# Antibody Fv variants against an EthD domain-containing protein

The target was an EthD domain-containing protein from Actinomycetes.

Target sequence: MTARGLLIVLSDPAQGADEDEFNRWYSAVHAPEMVERGAAVSFRRLHASGVPLAPGIPELPSYAAVYEIEADTVEDVEAIQQRLDETKHLKRGMSSTLDLSSVRAAFYLPVG

Starting Fv, numbered sequentially along each chain: VH: EVQLVQSGAEVKKPGSSVKVSCKASGYTSKVSFFSWVRQAPGQGLEWMGEILPHLQLPYYAQKFQGRVTITADESTSTAYMELSSLRSEDTAVYYCARRIIRFSSNETYWGQGTLVTVSS VL: NFMLTQPHSVSESPGKTVTISCTRSSGSIGGNYVQWYQQRPGSAPTTVIYRDSDRPSGVPDRFSGSIDSSSNSASLTISGLKTEDEADYYCQSYDSSGLDWVFGGGTKLTVL

Predicted starting complex, target first:
Amino acid sequence: MTARGLLIVLSDPAQGADEDEFNRWYSAVHAPEMVERGAAVSFRRLHASGVPLAPGIPELPSYAAVYEIEADTVEDVEAIQQRLDETKHLKRGMSSTLDLSSVRAAFYLPVG
Amino acid sequence: EVQLVQSGAEVKKPGSSVKVSCKASGYTSKVSFFSWVRQAPGQGLEWMGEILPHLQLPYYAQKFQGRVTITADESTSTAYMELSSLRSEDTAVYYCARRIIRFSSNETYWGQGTLVTVSS
Amino acid sequence: NFMLTQPHSVSESPGKTVTISCTRSSGSIGGNYVQWYQQRPGSAPTTVIYRDSDRPSGVPDRFSGSIDSSSNSASLTISGLKTEDEADYYCQSYDSSGLDWVFGGGTKLTVL
């Protein structure tokens, strides 16, 4: 499969959490686990620059995880969801440093 | 076949530095770690740190913070560990280990070890 | 900070079964995966168990790993002992961040 989609996940550390601990956990534990569970083949981690594109645009969460996924179609995304469900036993749980309520995520497919 | 080949044994004087290499070959994935673990004579295993090469993100055990530097060259699948301000207590076999992450797999492979002897 | 405590040595006769314990001093043993490594004298470690109970390719099924949350411990069980099993065995887990490796002190297995 040569065409690739993305899974983009935006999130914040929990209020008062150690931000370095959040990023170490996310990059070394959480995101690699998504690969082990068959959701992604690789990932990147980015932080918000703090520079707004324009005044008045709502802020997004401060961190992005961008996963490369093997998906061209909605059916491919549904297969990824099924693999995540089937591999729940591999999930080691979520760090308390993550604000779960901040999470904004979506699967993106190639336009054409 | 996954293989890790480390650089050869070294004899160093106190106060100097050593840099050990670890070249991986065979099966690989984009998401893998190079870890460094040492073992003093007659002692157990001690984790020093690791690096996630595709992100160039090193992580160090607190004991070695400030003395160890771990780097990786993703294009050659090679990791390096440099330990500075050597003391006799740093005499050990230094192992690299590679944890390769892929669907349903999180296996660790070990290098042959590199003996570093610190003596005057 | 926590410790993983192993017995210093165990011994058993060929053909029998041995269990090597690995007790976590604080925090839950089930919170992070446990690995087991075998090291013969003069040799590099090799992985015999990962993710609590999974065997790498080539490791015989007489090696098994388990978790006991009531005693806050992991166990390596080797059945049908062979003289070639004589080695040092190390358990390893991760700290609260899920990244830093923590090793047990090691157990010398003697096969009489």

All structures and binding outcomes here were computed predictions, not measurements.

## Heavy-chain F33W

Heavy-chain F33W was expected to hurt binding greatly relative to the starting Fv, the first template. In CDR-H1, F33 had rested against target helix residues A28 and P32, but the mutant could not be placed reliably. The larger indole may not have fitted against the helix.

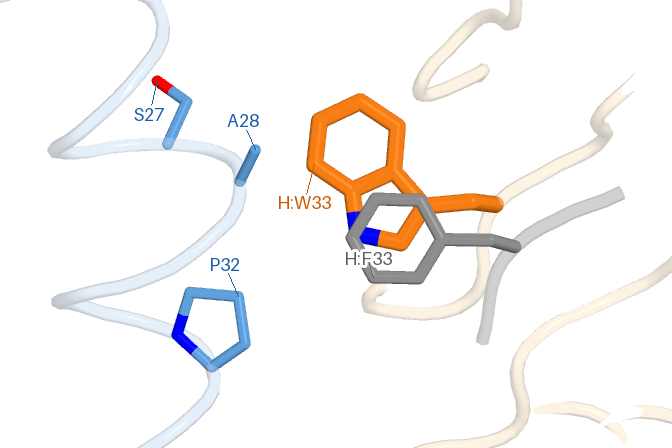
Heavy-chain F33W beside target S27, A28 and P32, with the old side chain gray, the new one orange and target residues blue. In every panel, a dashed line is a polar contact in that particular model; only those that persist from model to model count as bonds in the text.

## Light-chain Y33N/S97N

Together, light-chain Y33N/S97N were predicted to hurt severely. Y33 in CDR-L1 had hydrogen-bonded to the target's L90 backbone and leaned on R92, while S97 in CDR-L3 had only grazed the target. No dependable binding mode emerged. Losing the tyrosine's reach was a plausible cause, though neither change was tested alone.

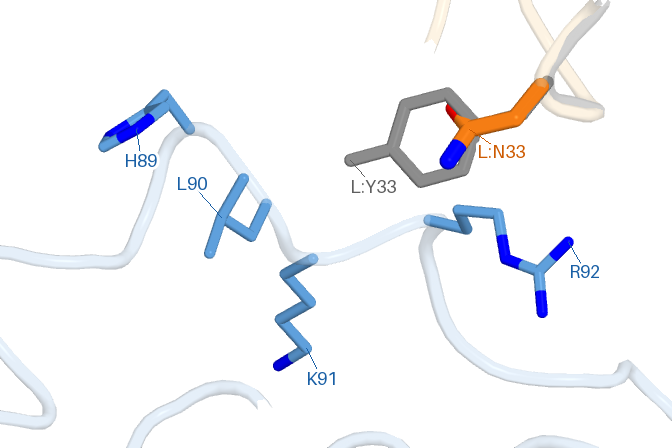
Light-chain Y33N, overlaid on the template's pose, near target H89, L90, K91 and R92.

## Heavy-chain N106H

A large loss of binding was expected from heavy-chain N106H. This CDR-H3 asparagine had touched and hydrogen-bonded to target E36; with histidine, the complex became uncertain. The bulkier ring perhaps could not offer a donor in the same place.

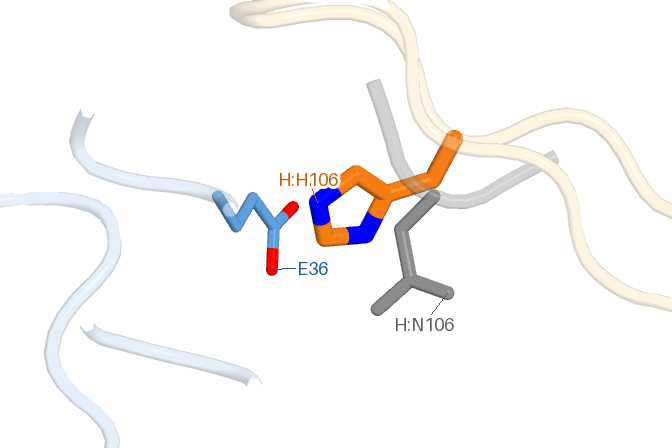
Heavy-chain N106H, overlaid on the template's pose, beside target E36.

## Heavy-chain R102G

Heavy-chain R102G was expected to make little difference and was not kept. Arginine and glycine alike only skimmed target V35 and E36, suggesting that this CDR-H3 side chain contributed little. Target R92 lost its contact with light-chain Y33 but gained a hydrogen bond to the light-chain G98 backbone.

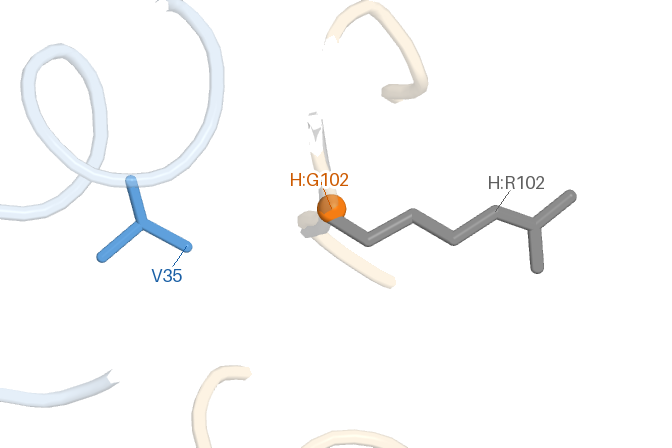
Heavy-chain R102G near target V35.

## Heavy-chain L55E

Heavy-chain L55E was expected to help, and this mutant became the template. The CDR-H2 leucine had lain against target F43, whereas glutamate reached further along that strand, contacting R44 and hydrogen-bonding to the R45 backbone. A carboxylate probably suited this arginine-bearing stretch, although no salt bridge appeared.

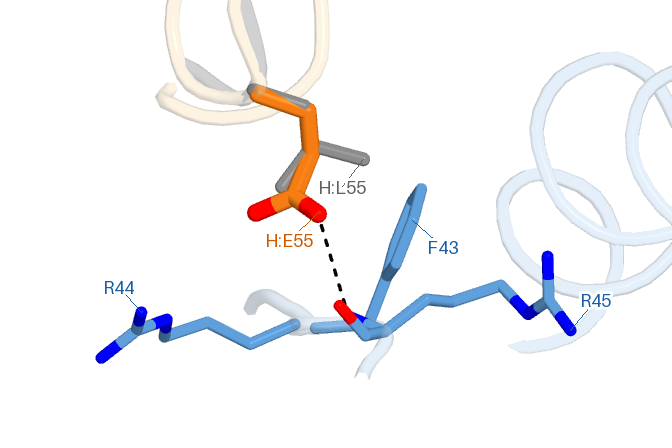
Heavy-chain L55E alongside target F43, R44 and R45.

## Heavy-chain F103L

Heavy-chain F103L was predicted to hurt. The CDR-H3 phenylalanine had covered target R37, G38 and R83, while leucine only brushed residues V35 through G38. Light-chain Y33 also lost its hydrogen bonds to the target's H89 and L90 backbones. A broad, flat ring seemed better able to span this patch.

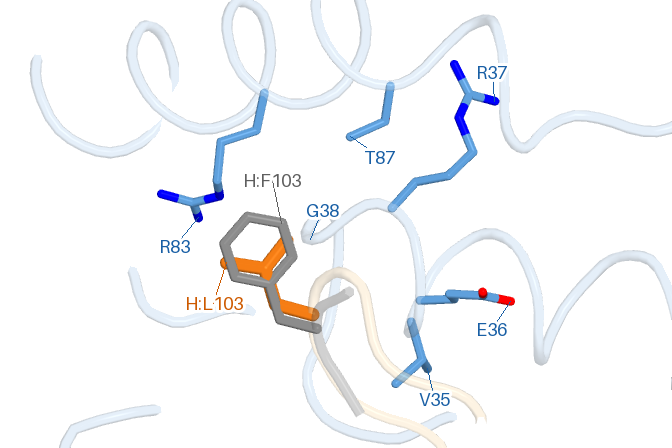
Heavy-chain F103L among target V35 through G38, R83 and T87.

## Heavy-chain E55N

With heavy-chain E55N, predicted binding fell sharply. Glutamate had engaged target R44 and the R45 backbone, but the mutant yielded no trustworthy arrangement. Short and neutral, asparagine may have supplied neither glutamate's reach and charge nor leucine's hydrophobic contact.

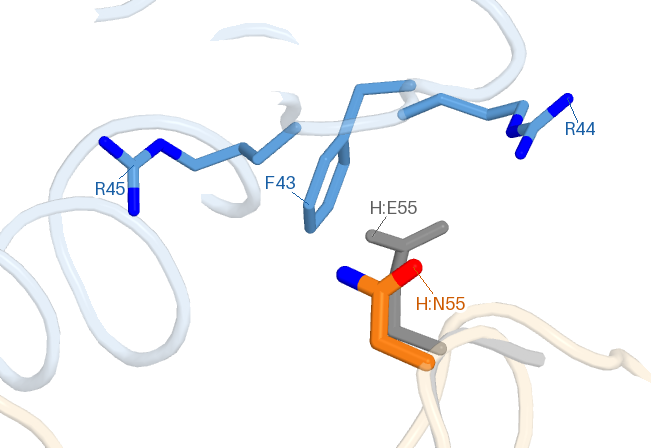
Heavy-chain E55N, overlaid on the template's pose, by target F43, R44 and R45.

## Light-chain G31E/L99Y

Light-chain G31E/L99Y was expected to hurt badly. Position 31 in CDR-L1 stayed at the fringe of target R92. In CDR-L3, L99 had nestled against target R24 and A28, whereas tyrosine scarcely reached D18 and R24.

Light-chain Y94 gained contact with target V29, but light-chain D100 lost its salt bridge to R24, and heavy-chain H54 and Y59 lost their packing against F43 and A28, respectively. The tyrosine may have displaced the Fv, though its effect was not isolated.

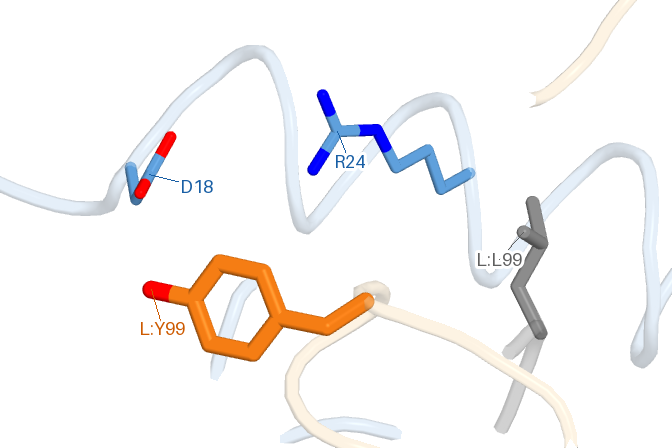
Light-chain L99Y near target D18 and R24, with the template overlaid on the mutant's pose.

## Heavy-chain R102F/F103E

The heavy-chain pair R102F/F103E was predicted to do considerable harm. Position 102 remained peripheral, while E103 retained target G38 but gave up R37 and R83. Heavy-chain Y59 lost target A28 and light-chain Y33 its bond to H89, although light-chain L99 gained W25. Opposite charge apparently could not replace the ring against these arginines, but R102F might have contributed.

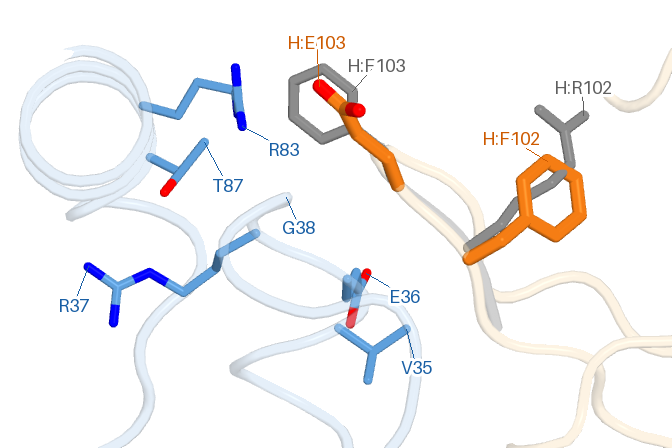
Heavy-chain R102F/F103E with target V35 through G38, R83 and T87.

## Heavy-chain S29A/S104N

Heavy-chain S29A/S104N was expected to help, so both changes joined L55E in the template. Position 29 in CDR-H1 had no persistent target contact either way, and position 104 in CDR-H3 kept its backbone-to-backbone hydrogen bond with target E36. Heavy-chain V31 lost target P32, and light-chain Y33 its bond to H89. These contacts did not explain the gain.

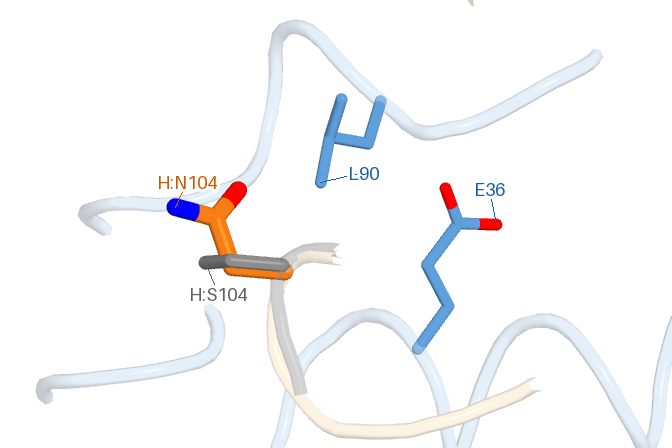
Heavy-chain S104N near target E36 and L90.

## Heavy-chain F103Y with light-chain S96N

Combining heavy-chain F103Y with light-chain S96N left expected binding about level, and the template stood. Tyrosine covered target R37, G38 and R83 as phenylalanine had, consistent with the ring being what mattered. Light-chain position 96 in CDR-L3 made no lasting contact before or after.

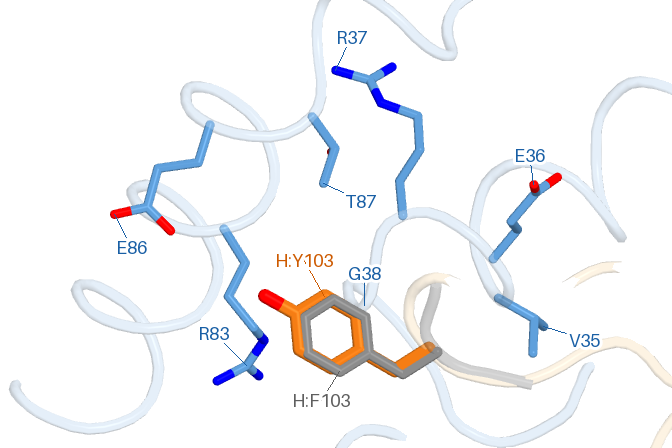
Heavy-chain F103Y in the double mutant, with target R37, G38, R83 and their neighbors.

## Heavy-chain F103Y

Alone, heavy-chain F103Y was expected neither to help nor to hurt, and it was not adopted. The ring again met target R37, G38 and R83, while heavy-chain K30 picked up target V41. The added hydroxyl appeared to be tolerated without benefit.

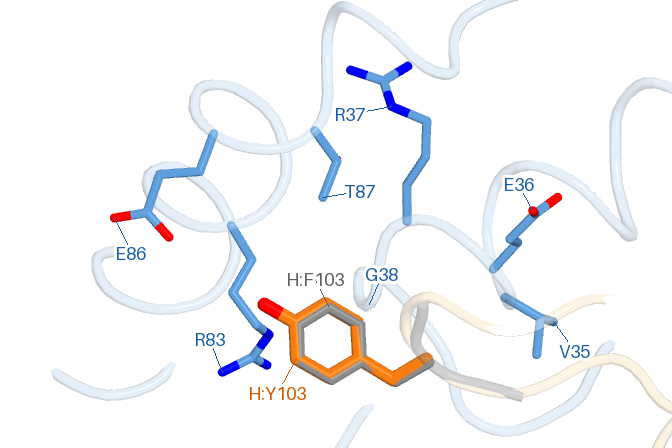
Heavy-chain F103Y among target V35 through G38, R83, E86 and T87.

## Heavy-chain V31Y

Heavy-chain V31Y was expected to hurt substantially. The CDR-H1 valine had contacted target S42 and F43; tyrosine kept both, adding V35 and a hydrogen bond to the F43 backbone. However, heavy-chain H54 lost its packing against F43, and heavy-chain R99 came near the like-charged target R92. Accommodating the ring may have cost more than its new contacts returned.

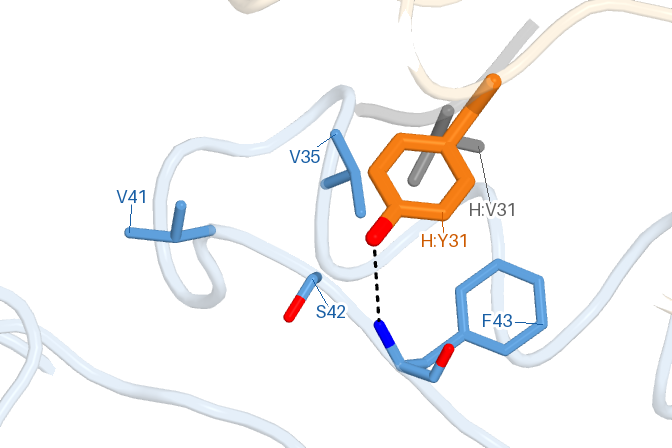
Heavy-chain V31Y beside target V35, V41, S42 and F43.

## Heavy-chain V31F/N104Y

A steep drop in binding was predicted for heavy-chain V31F/N104Y. F31 added target V35. Y104 kept the backbone bond to target E36, reached T87, H89 and L90, and hydrogen-bonded to H89, while light-chain L99 gained V29.

Yet heavy-chain K30, L52 and E55 lost their respective contacts with target S42, F43 and R44. As with V31Y, bulk at position 31 may have disturbed the fit along the strand, although N104Y could have shared responsibility.

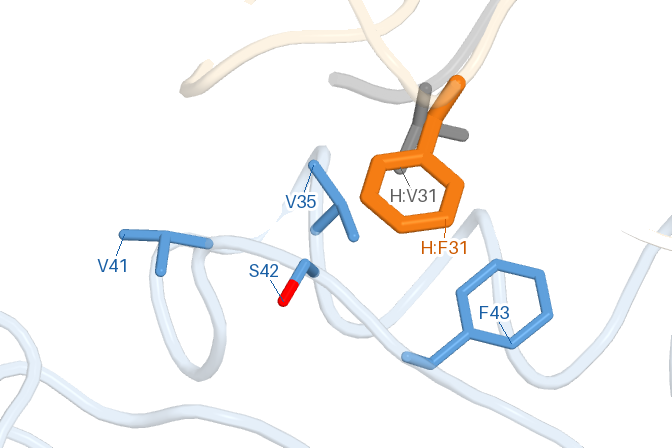
Heavy-chain V31F beside target V35, V41, S42 and F43.

## Heavy-chain P53V

Heavy-chain P53V was expected to help and was carried forward. Neither residue made steady contact with the target, so the contacts offered no explanation. Removing proline's backbone constraint may have let CDR-H2 settle more favorably.

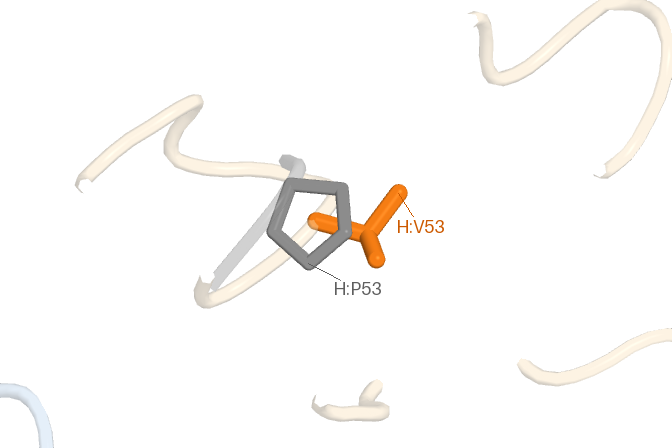
Heavy-chain P53V, with no target residue close enough to draw.

## Heavy-chain S29A/P53V/L55E/S104N

The best design of the series carried heavy-chain S29A/P53V/L55E/S104N with an unchanged light chain. It was predicted to bind far better than the starting Fv, with a confidently modelled interface.

Final sequence: VH: EVQLVQSGAEVKKPGSSVKVSCKASGYTAKVSFFSWVRQAPGQGLEWMGEILVHEQLPYYAQKFQGRVTITADESTSTAYMELSSLRSEDTAVYYCARRIIRFNSNETYWGQGTLVTVSS VL: NFMLTQPHSVSESPGKTVTISCTRSSGSIGGNYVQWYQQRPGSAPTTVIYRDSDRPSGVPDRFSGSIDSSSNSASLTISGLKTEDEADYYCQSYDSSGLDWVFGGGTKLTVL

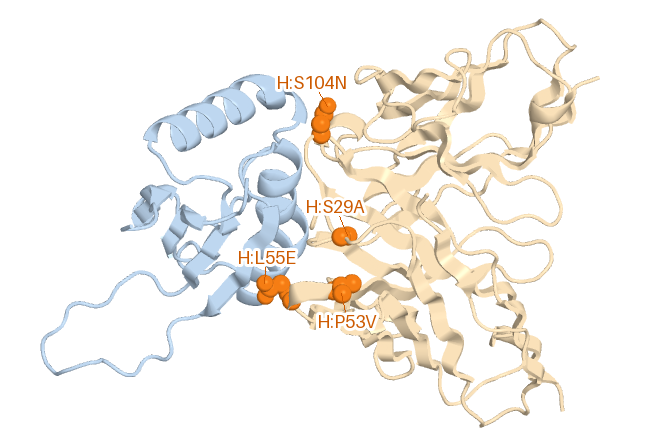
The final complex, with the target pale blue, the Fv pale orange and side chains differing from the start as orange spheres.

## What the predictions favored

Along the target's V41–R45 strand, the predictions favored a compact valine at heavy-chain 31 and glutamate at 55, supported by heavy-chain K30, L52 and H54. Valine was preferred over proline at the noncontacting heavy-chain position 53.

Against the helical R24–P32 surface, the best design used hydrophobic and aromatic side chains: heavy-chain F33 and Y59 and light-chain L99. Target E36 was held by heavy-chain I101 packing, hydrogen bonds from heavy-chain N106 and the N104 backbone, and a salt bridge with light-chain R51. The target's R37/G38/R83 patch preferred phenylalanine or tyrosine at heavy-chain 103, while light-chain Y33 supplied a hydrogen bond and packing at target L90 and R92.

On the heavy chain, the predictions argued against aromatics at 31, tryptophan at 33, asparagine at 55, histidine at 106 and losing the ring at 103. Light-chain Y33N and L99Y were also suspect, though tested only in pairs. Extra local contacts from larger side chains did not pay when packing along the target strand was lost.